Editing a minibinder against a Halomonas GFA family protein

Our target is a GFA family protein from Halomonas sp.

Target sequence: MTESSTPQTAEGGCFCSAVRYRIIGPPLLSIICHCNTCRRTSSAPSVGWLTVNRGCFELLGDPLQQFTSSPGVERTFCAKCGSPITYVSTDDPDTVDITTLSLDHPELFPPSREMWLEHRVPWESSNKSLRQYPRDSSDGPYHGT

Starting binder: GVLANFPELMRRIRKGLTVEEVHRLRQQLKDEGMLETPLGKAILFAAQQRKALNRMARDHNDQ

Predicted starting complex, target first:
């Protein structure tokens, strides 16, 4: 959105196509999160997240269903098929996180960081070419077993 | 102006601005006619990116 290059759009949605969305311009961040909450809410060893400014995210289809996972945090999903789609927090009201794998072409948005590696299940490999964090961004590279 | 203290501004951005500080930065860029310039967009993007990174590192393990 704020880059000097021509803005581009990308689309995504849930498994059943009832929920569709569009993002506009380059994302602020692309990361993989291994935290306990992401693992349990998506039933997956980790979740890819793409962060964009709220004005760069548009719903095109059915509305999302939501639940509060902690104070000030809403996670959303498709009411028909369950695909997790967004994460928003009152601590950063200007942005929305979008599940990268719900994009039509997630390969165009490679992550640059892995977060919360200390919560990684032992049988899940990590990508050592990414900047890795045991917990938050203040830690250096991490090599788990 | 925003350019008068640019090294200090970039230092603050790289450490991480609060939501209110990003809003003030956006308003200052707008008031100075920079908001739609390539430089103003780059400054705002960098501030937004660091803020989001700091929030993400804190928030996704919310219990």
């Amino acid at each position: 959105m704020t880059e000097s290059s021509t803005p581009q759009t990308a689309e995504g949605g849930c498994f059943c196509s009832a929920v569709r969305y569009r993002i506009i311009g380059p994302p602020l961040l692309s990361i993989i999160c291994h935290c306990n909450t992401c693992r349990r809410t998506s039933s997956a060893p980790s979740v890819g997240w793409l962060t964009v400014n709220r004005g760069c995210f548009e719903l095109l289809g059915d509305p999302l269903q939501q639940f509060t996972s902690s104070p000030g945090v809403e996670r959303t999903f498709c009411a028909k098929c369950g695909s997790p789609i967004t994460y928003v927090s009152t601590d950063d009201p200007d942005t929305v996180d979008i599940t990268t794998l719900s994009l039509d072409h997630p390969e165009l948005f490679p992550p640059s960081r892995e977060m919360w590696l200390e919560h990684r299940v032992p049988w899940e490999s990590s990508n050592k070419s990414l900047r890795q964090y045991p917990r938050d961004s203040s830690d250096g590279p991490y090599h788990g077993t | 102006g925003v350019l008068a203290n640019f090294p200090e501004l970039m230092r603050r951005i790289r450490k991480g601005l609060t939501v209110e500080e990003v809003h003030r930065l956006r308003q200052q860029l707008k008031d100075e006619g920079m908001l739609e310039t390539p430089l103003g967009k780059a400054i705002l993007f960098a501030a937004q990116q660091r803020k989001a990174l700091n929030r993400m590192a804190r928030d996704h393990n919310d219990q």

Every structure and binding outcome here comes from computational prediction rather than measurement.

We begin with the binder edits F45L, Q48Y and N54Y, and computed binding goes far down from the starting design, our initial reference. Originally, F45 rests against the target's P27 and L28, Q48 touches L28 and hydrogen-bonds to target N53, and N54 only grazes target S137. The mutant cannot be placed reliably, and we cannot single out an edit as the cause.

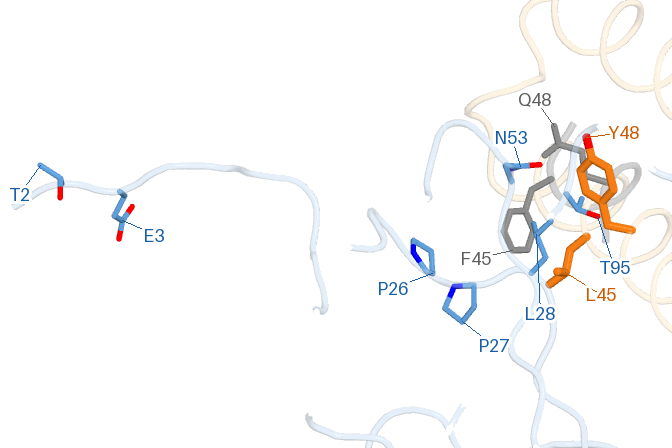
Q48Y and F45L near target P27, L28 and N53, with old side chains gray, new ones orange and target residues blue. Here and below, any dashes link polar atoms that lie close in one sampled model; the description keeps to bonds found in a majority of the models.

Next comes D59R, which is predicted to be beneficial. The aspartate in this binder loop hydrogen-bonds to target S89 but sits near another negative charge, target D91. Arginine keeps only the backbone hydrogen bond to target Y87, so relief of charge repulsion is a likely explanation. This mutant becomes the reference.

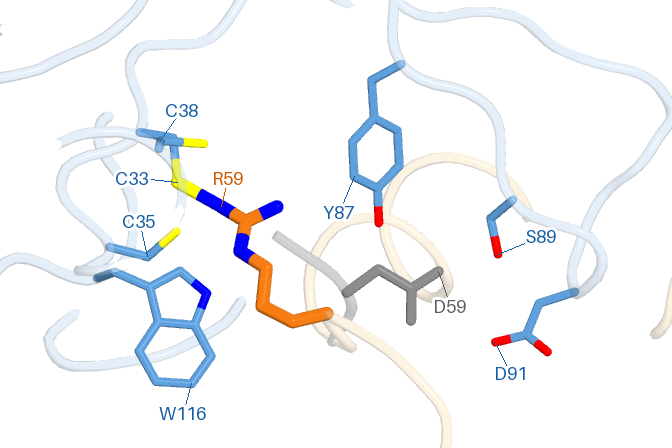
D59R beside target Y87, S89 and D91.

L53F with R58A is predicted to be neutral, so the reference stays. In the binder's third helix, phenylalanine trades leucine's contact with target M115 for Y133, while the loop alanine settles against target D136. Contacts rearrange without a net benefit.

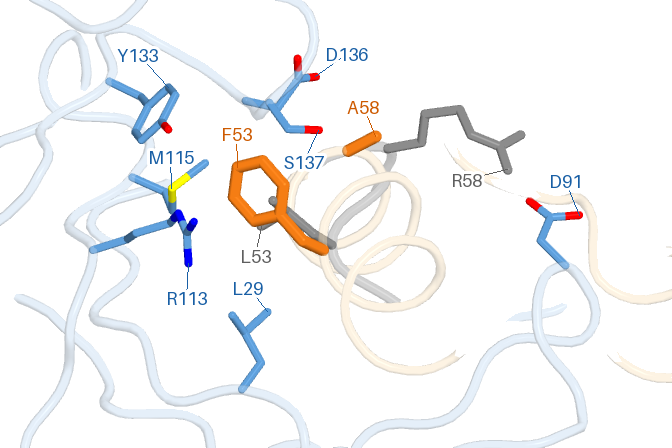
L53F and R58A with target M115, Y133 and D136.

With Q48W and Q49D, the modelled interaction gets much weaker. The glutamines, both in the third helix, hydrogen-bond to target N53 and the backbone of target L28, respectively. The mutant has no dependable pose. A bulky ring may fit poorly, or aspartate may be unable to replace glutamine as a hydrogen-bond donor.

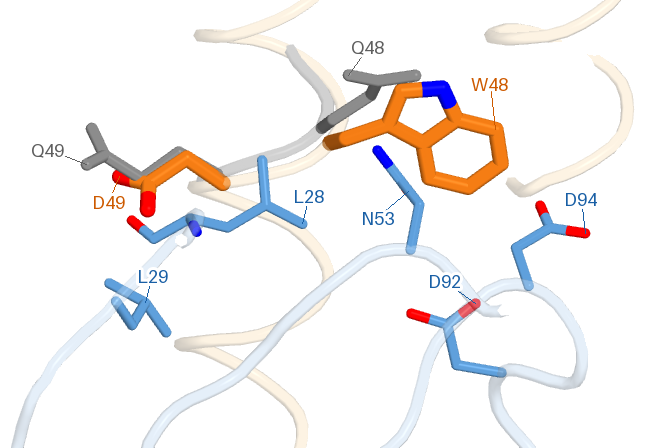
Q48W and Q49D, laid onto the reference pose, near target L28, L29 and N53.

For K51R, the predicted effect is negative. Lysine reaches from the third helix to form salt bridges with the target's D92 and D94, whereas arginine hydrogen-bonds to the backbone of target D91. The charge is unchanged, so the shape of the side chain seems to matter.

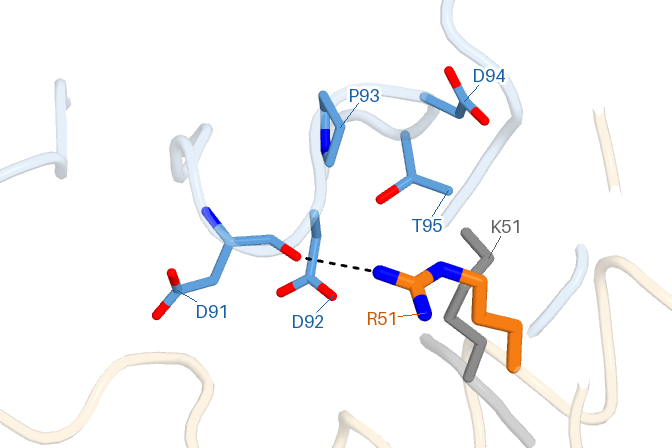
K51R beside target D91, D92 and D94.

One residue along, A52L brings a large predicted loss. Alanine only brushes the target's L29, T51 and D92, and with leucine no reliable arrangement emerges. Those light contacts probably mark a tight space with little room beyond a methyl group.

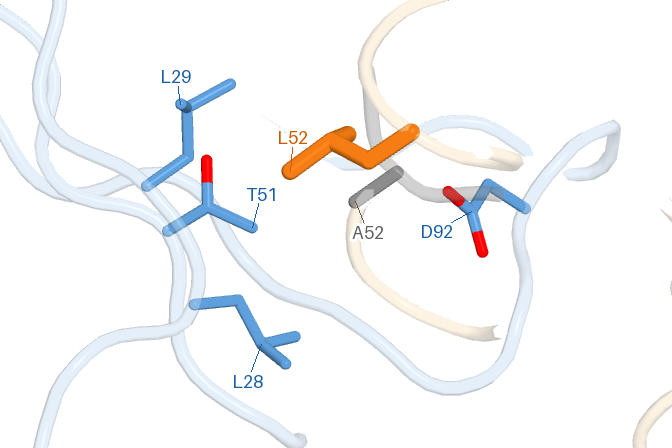
A52L among target L28, L29, T51 and D92.

G16T is predicted to be deleterious. Neither residue at this binder loop position touches the target consistently, so local contacts offer no explanation. Elsewhere, binder H23 and F45 lose some packing, perhaps because the loop needs glycine's flexibility to position the helices.

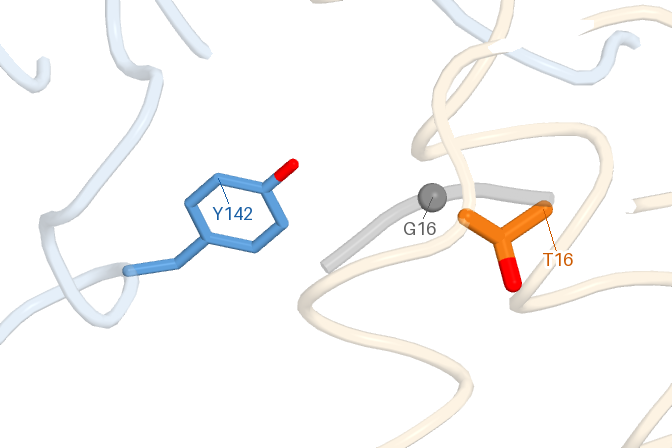
G16T shown with target Y142.

When K15R and K51R come together, computed binding goes down. Position 15, in the first helix, makes no lasting target contact either way. Binder R51 now keeps the salt bridge to target D92 but again lacks the one to D94, consistent with the result for K51R alone.

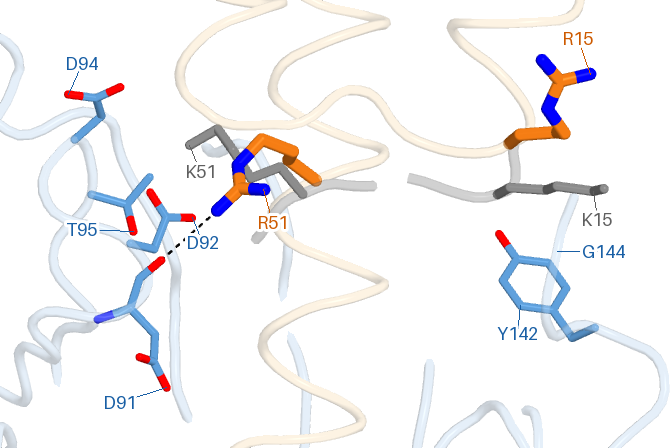
K15R and K51R with target D91, D92, D94 and Y142.

The next mutant pairs A57G with H60Y, and the modelled interaction gets stronger. In the reference, binder H60 has no stable contact. The pose now shifts, and tyrosine nestles among the target's I31, C33, C38, W49 and Y87, hydrogen-bonding to D97 and, through its backbone, to R75. An aromatic ring with a polar tip seems well suited to this largely hydrophobic pocket. Meanwhile, glycine exchanges alanine's contact with target D136 for a backbone hydrogen bond to W116. We cannot divide the credit, and both edits enter the reference.

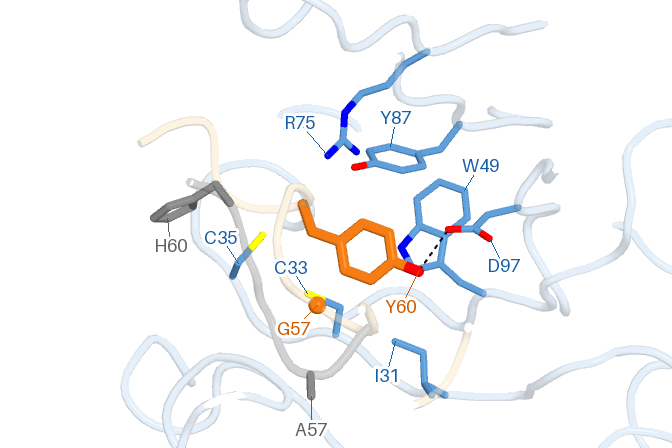
A57G and H60Y near target I31, W49, Y87 and D97, with the earlier binder laid onto the mutant's pose.

Q49M, R59K and D62T together are predicted to be strongly deleterious. Methionine still touches target L28 but loses the hydrogen bond to its backbone. Lysine pairs with target D97, where the reference's arginine now pairs with D91, and threonine stays by target S70 but lets go of T37. Any of these altered polar contacts could contribute.

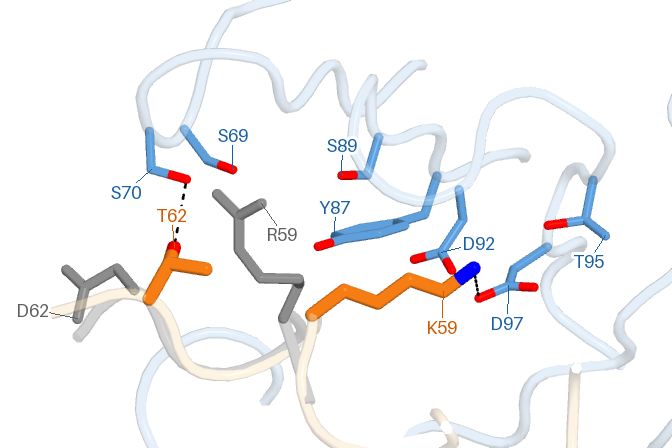
R59K and D62T near target S70, Y87, S89 and D97.

For A52I, G57N and R58Y, computed binding drops steeply. Isoleucine presses against the target's T51, D92 and T95, the backbone bond from binder position 57 moves from target W116 to D136, and tyrosine merely skims target Y87. Binder H23 also loses its hold on target D94, so crowding at position 52 may be displacing the binder.

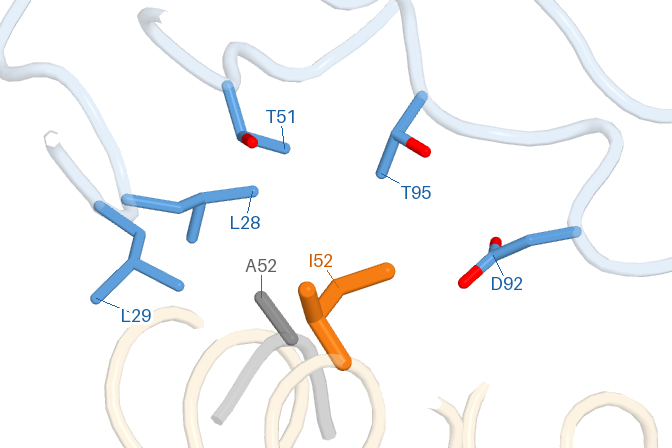
A52I among target T51, D92 and T95.

R59D restores the starting residue and gives a predicted loss. In the reference, arginine forms a salt bridge with target D91, lies against V73 and hydrogen-bonds to the backbone of P71. Aspartate gives these up and returns a negative charge to the vicinity of D91, which supports our earlier reading.

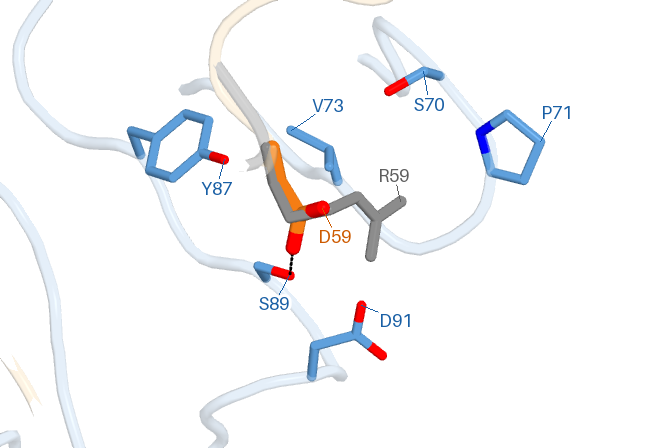
R59D with target P71, V73, Y87 and D91.

Q48R alone leaves computed binding about level, and we keep the reference. Like glutamine, arginine lies against target L28 and hydrogen-bonds to N53, so either long polar side chain appears to serve.

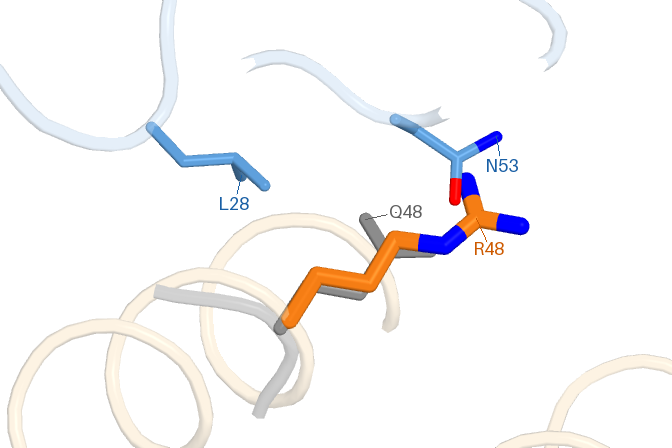
Q48R beside target L28 and N53.

Combining A52I with G57L has a strongly negative predicted effect. Both edits put bulk where the reference is small, next to target T51 and W116 respectively, and the mutant finds no trustworthy pose. Crowding is plausible at either site.

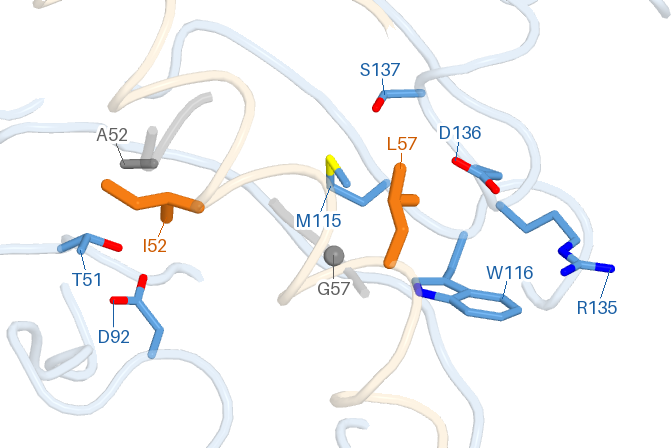
A52I and G57L near target T51, D92, W116 and D136.

With F45Y, A52I and M56I, the modelled interaction gets far weaker. Tyrosine adds a hydrogen bond to the backbone of target P27, while binder I56 gains target I31 but loses methionine's packing against R113 and Y133. Binder I52 again meets target T51 and D92, and binder K51 loses its salt bridge. Every mutant that enlarges position 52 fares badly, although only A52L isolates that position.

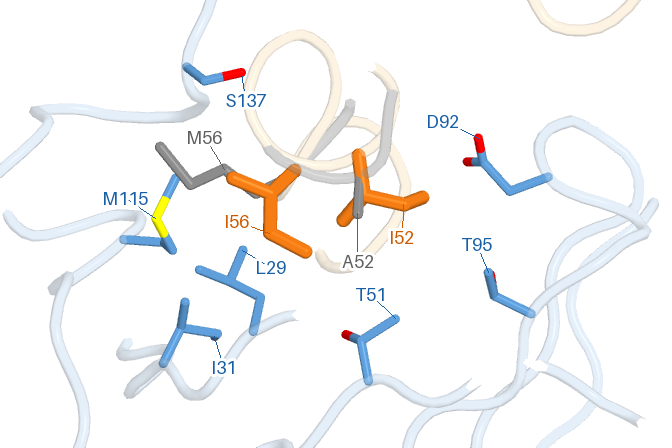
M56I and A52I among target L29, I31, T51, D92 and M115.

Now take V19T, H23R and Q48R, for which computed binding goes up. In the second helix, threonine makes lighter contact than valine around target P93, and R23 replaces histidine's hydrogen bond to target D94 with a salt bridge. Binder R48 lies against target L28 and N53 without glutamine's hydrogen bond. Since Q48R alone is neutral, the new charge pair is an attractive explanation, but no mutant isolates it. All three edits are kept.

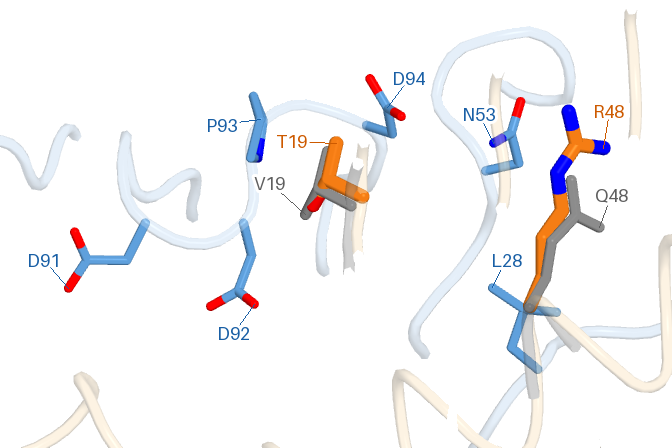
V19T and Q48R with target L28, N53, P93 and D94.

That mutant is the best design overall. It carries V19T, H23R, Q48R, A57G, D59R and H60Y, with a large predicted gain over the start and a confidently modelled interface.

Final binder: GVLANFPELMRRIRKGLTTEEVRRLRQQLKDEGMLETPLGKAILFAARQRKALNRMGRRYNDQ

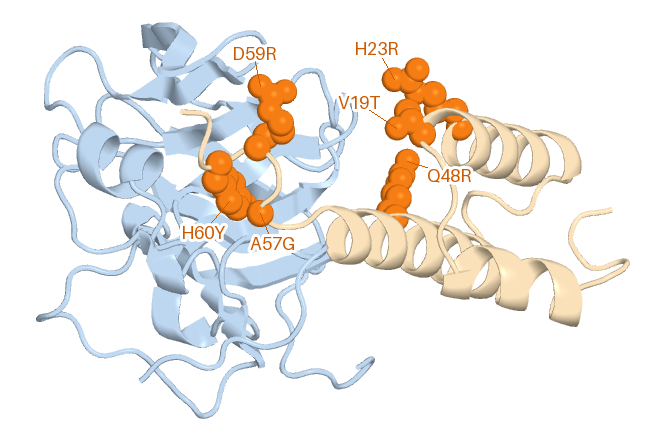
The final complex, with the target pale blue, the binder pale orange and side chains that differ from the start as orange spheres.

So what does this target want from a binder? The predictions favor positive side chains facing its acidic loop: binder R59 pairs with target D91, binder K51 and R55 with D92, and binder R23 with D94. Along the target's P26 to L29, they favor hydrophobic packing from binder F45 and L53, a hydrogen-bonding glutamine at 49, and glutamine or arginine at 48.

In the binder's terminal loop, the favored arrangement has methionine at 56 reaching target M115 and Y133, glycine at 57 beside target W116, and tyrosine at 60 filling the pocket around target W49, Y87 and D97.

The predictions argue against aspartate at binder position 59, arginine at 51 and threonine at 16, and most strongly against bulk in place of alanine at 52. Larger residues at 57 also look unfavorable, though they appear only alongside A52I.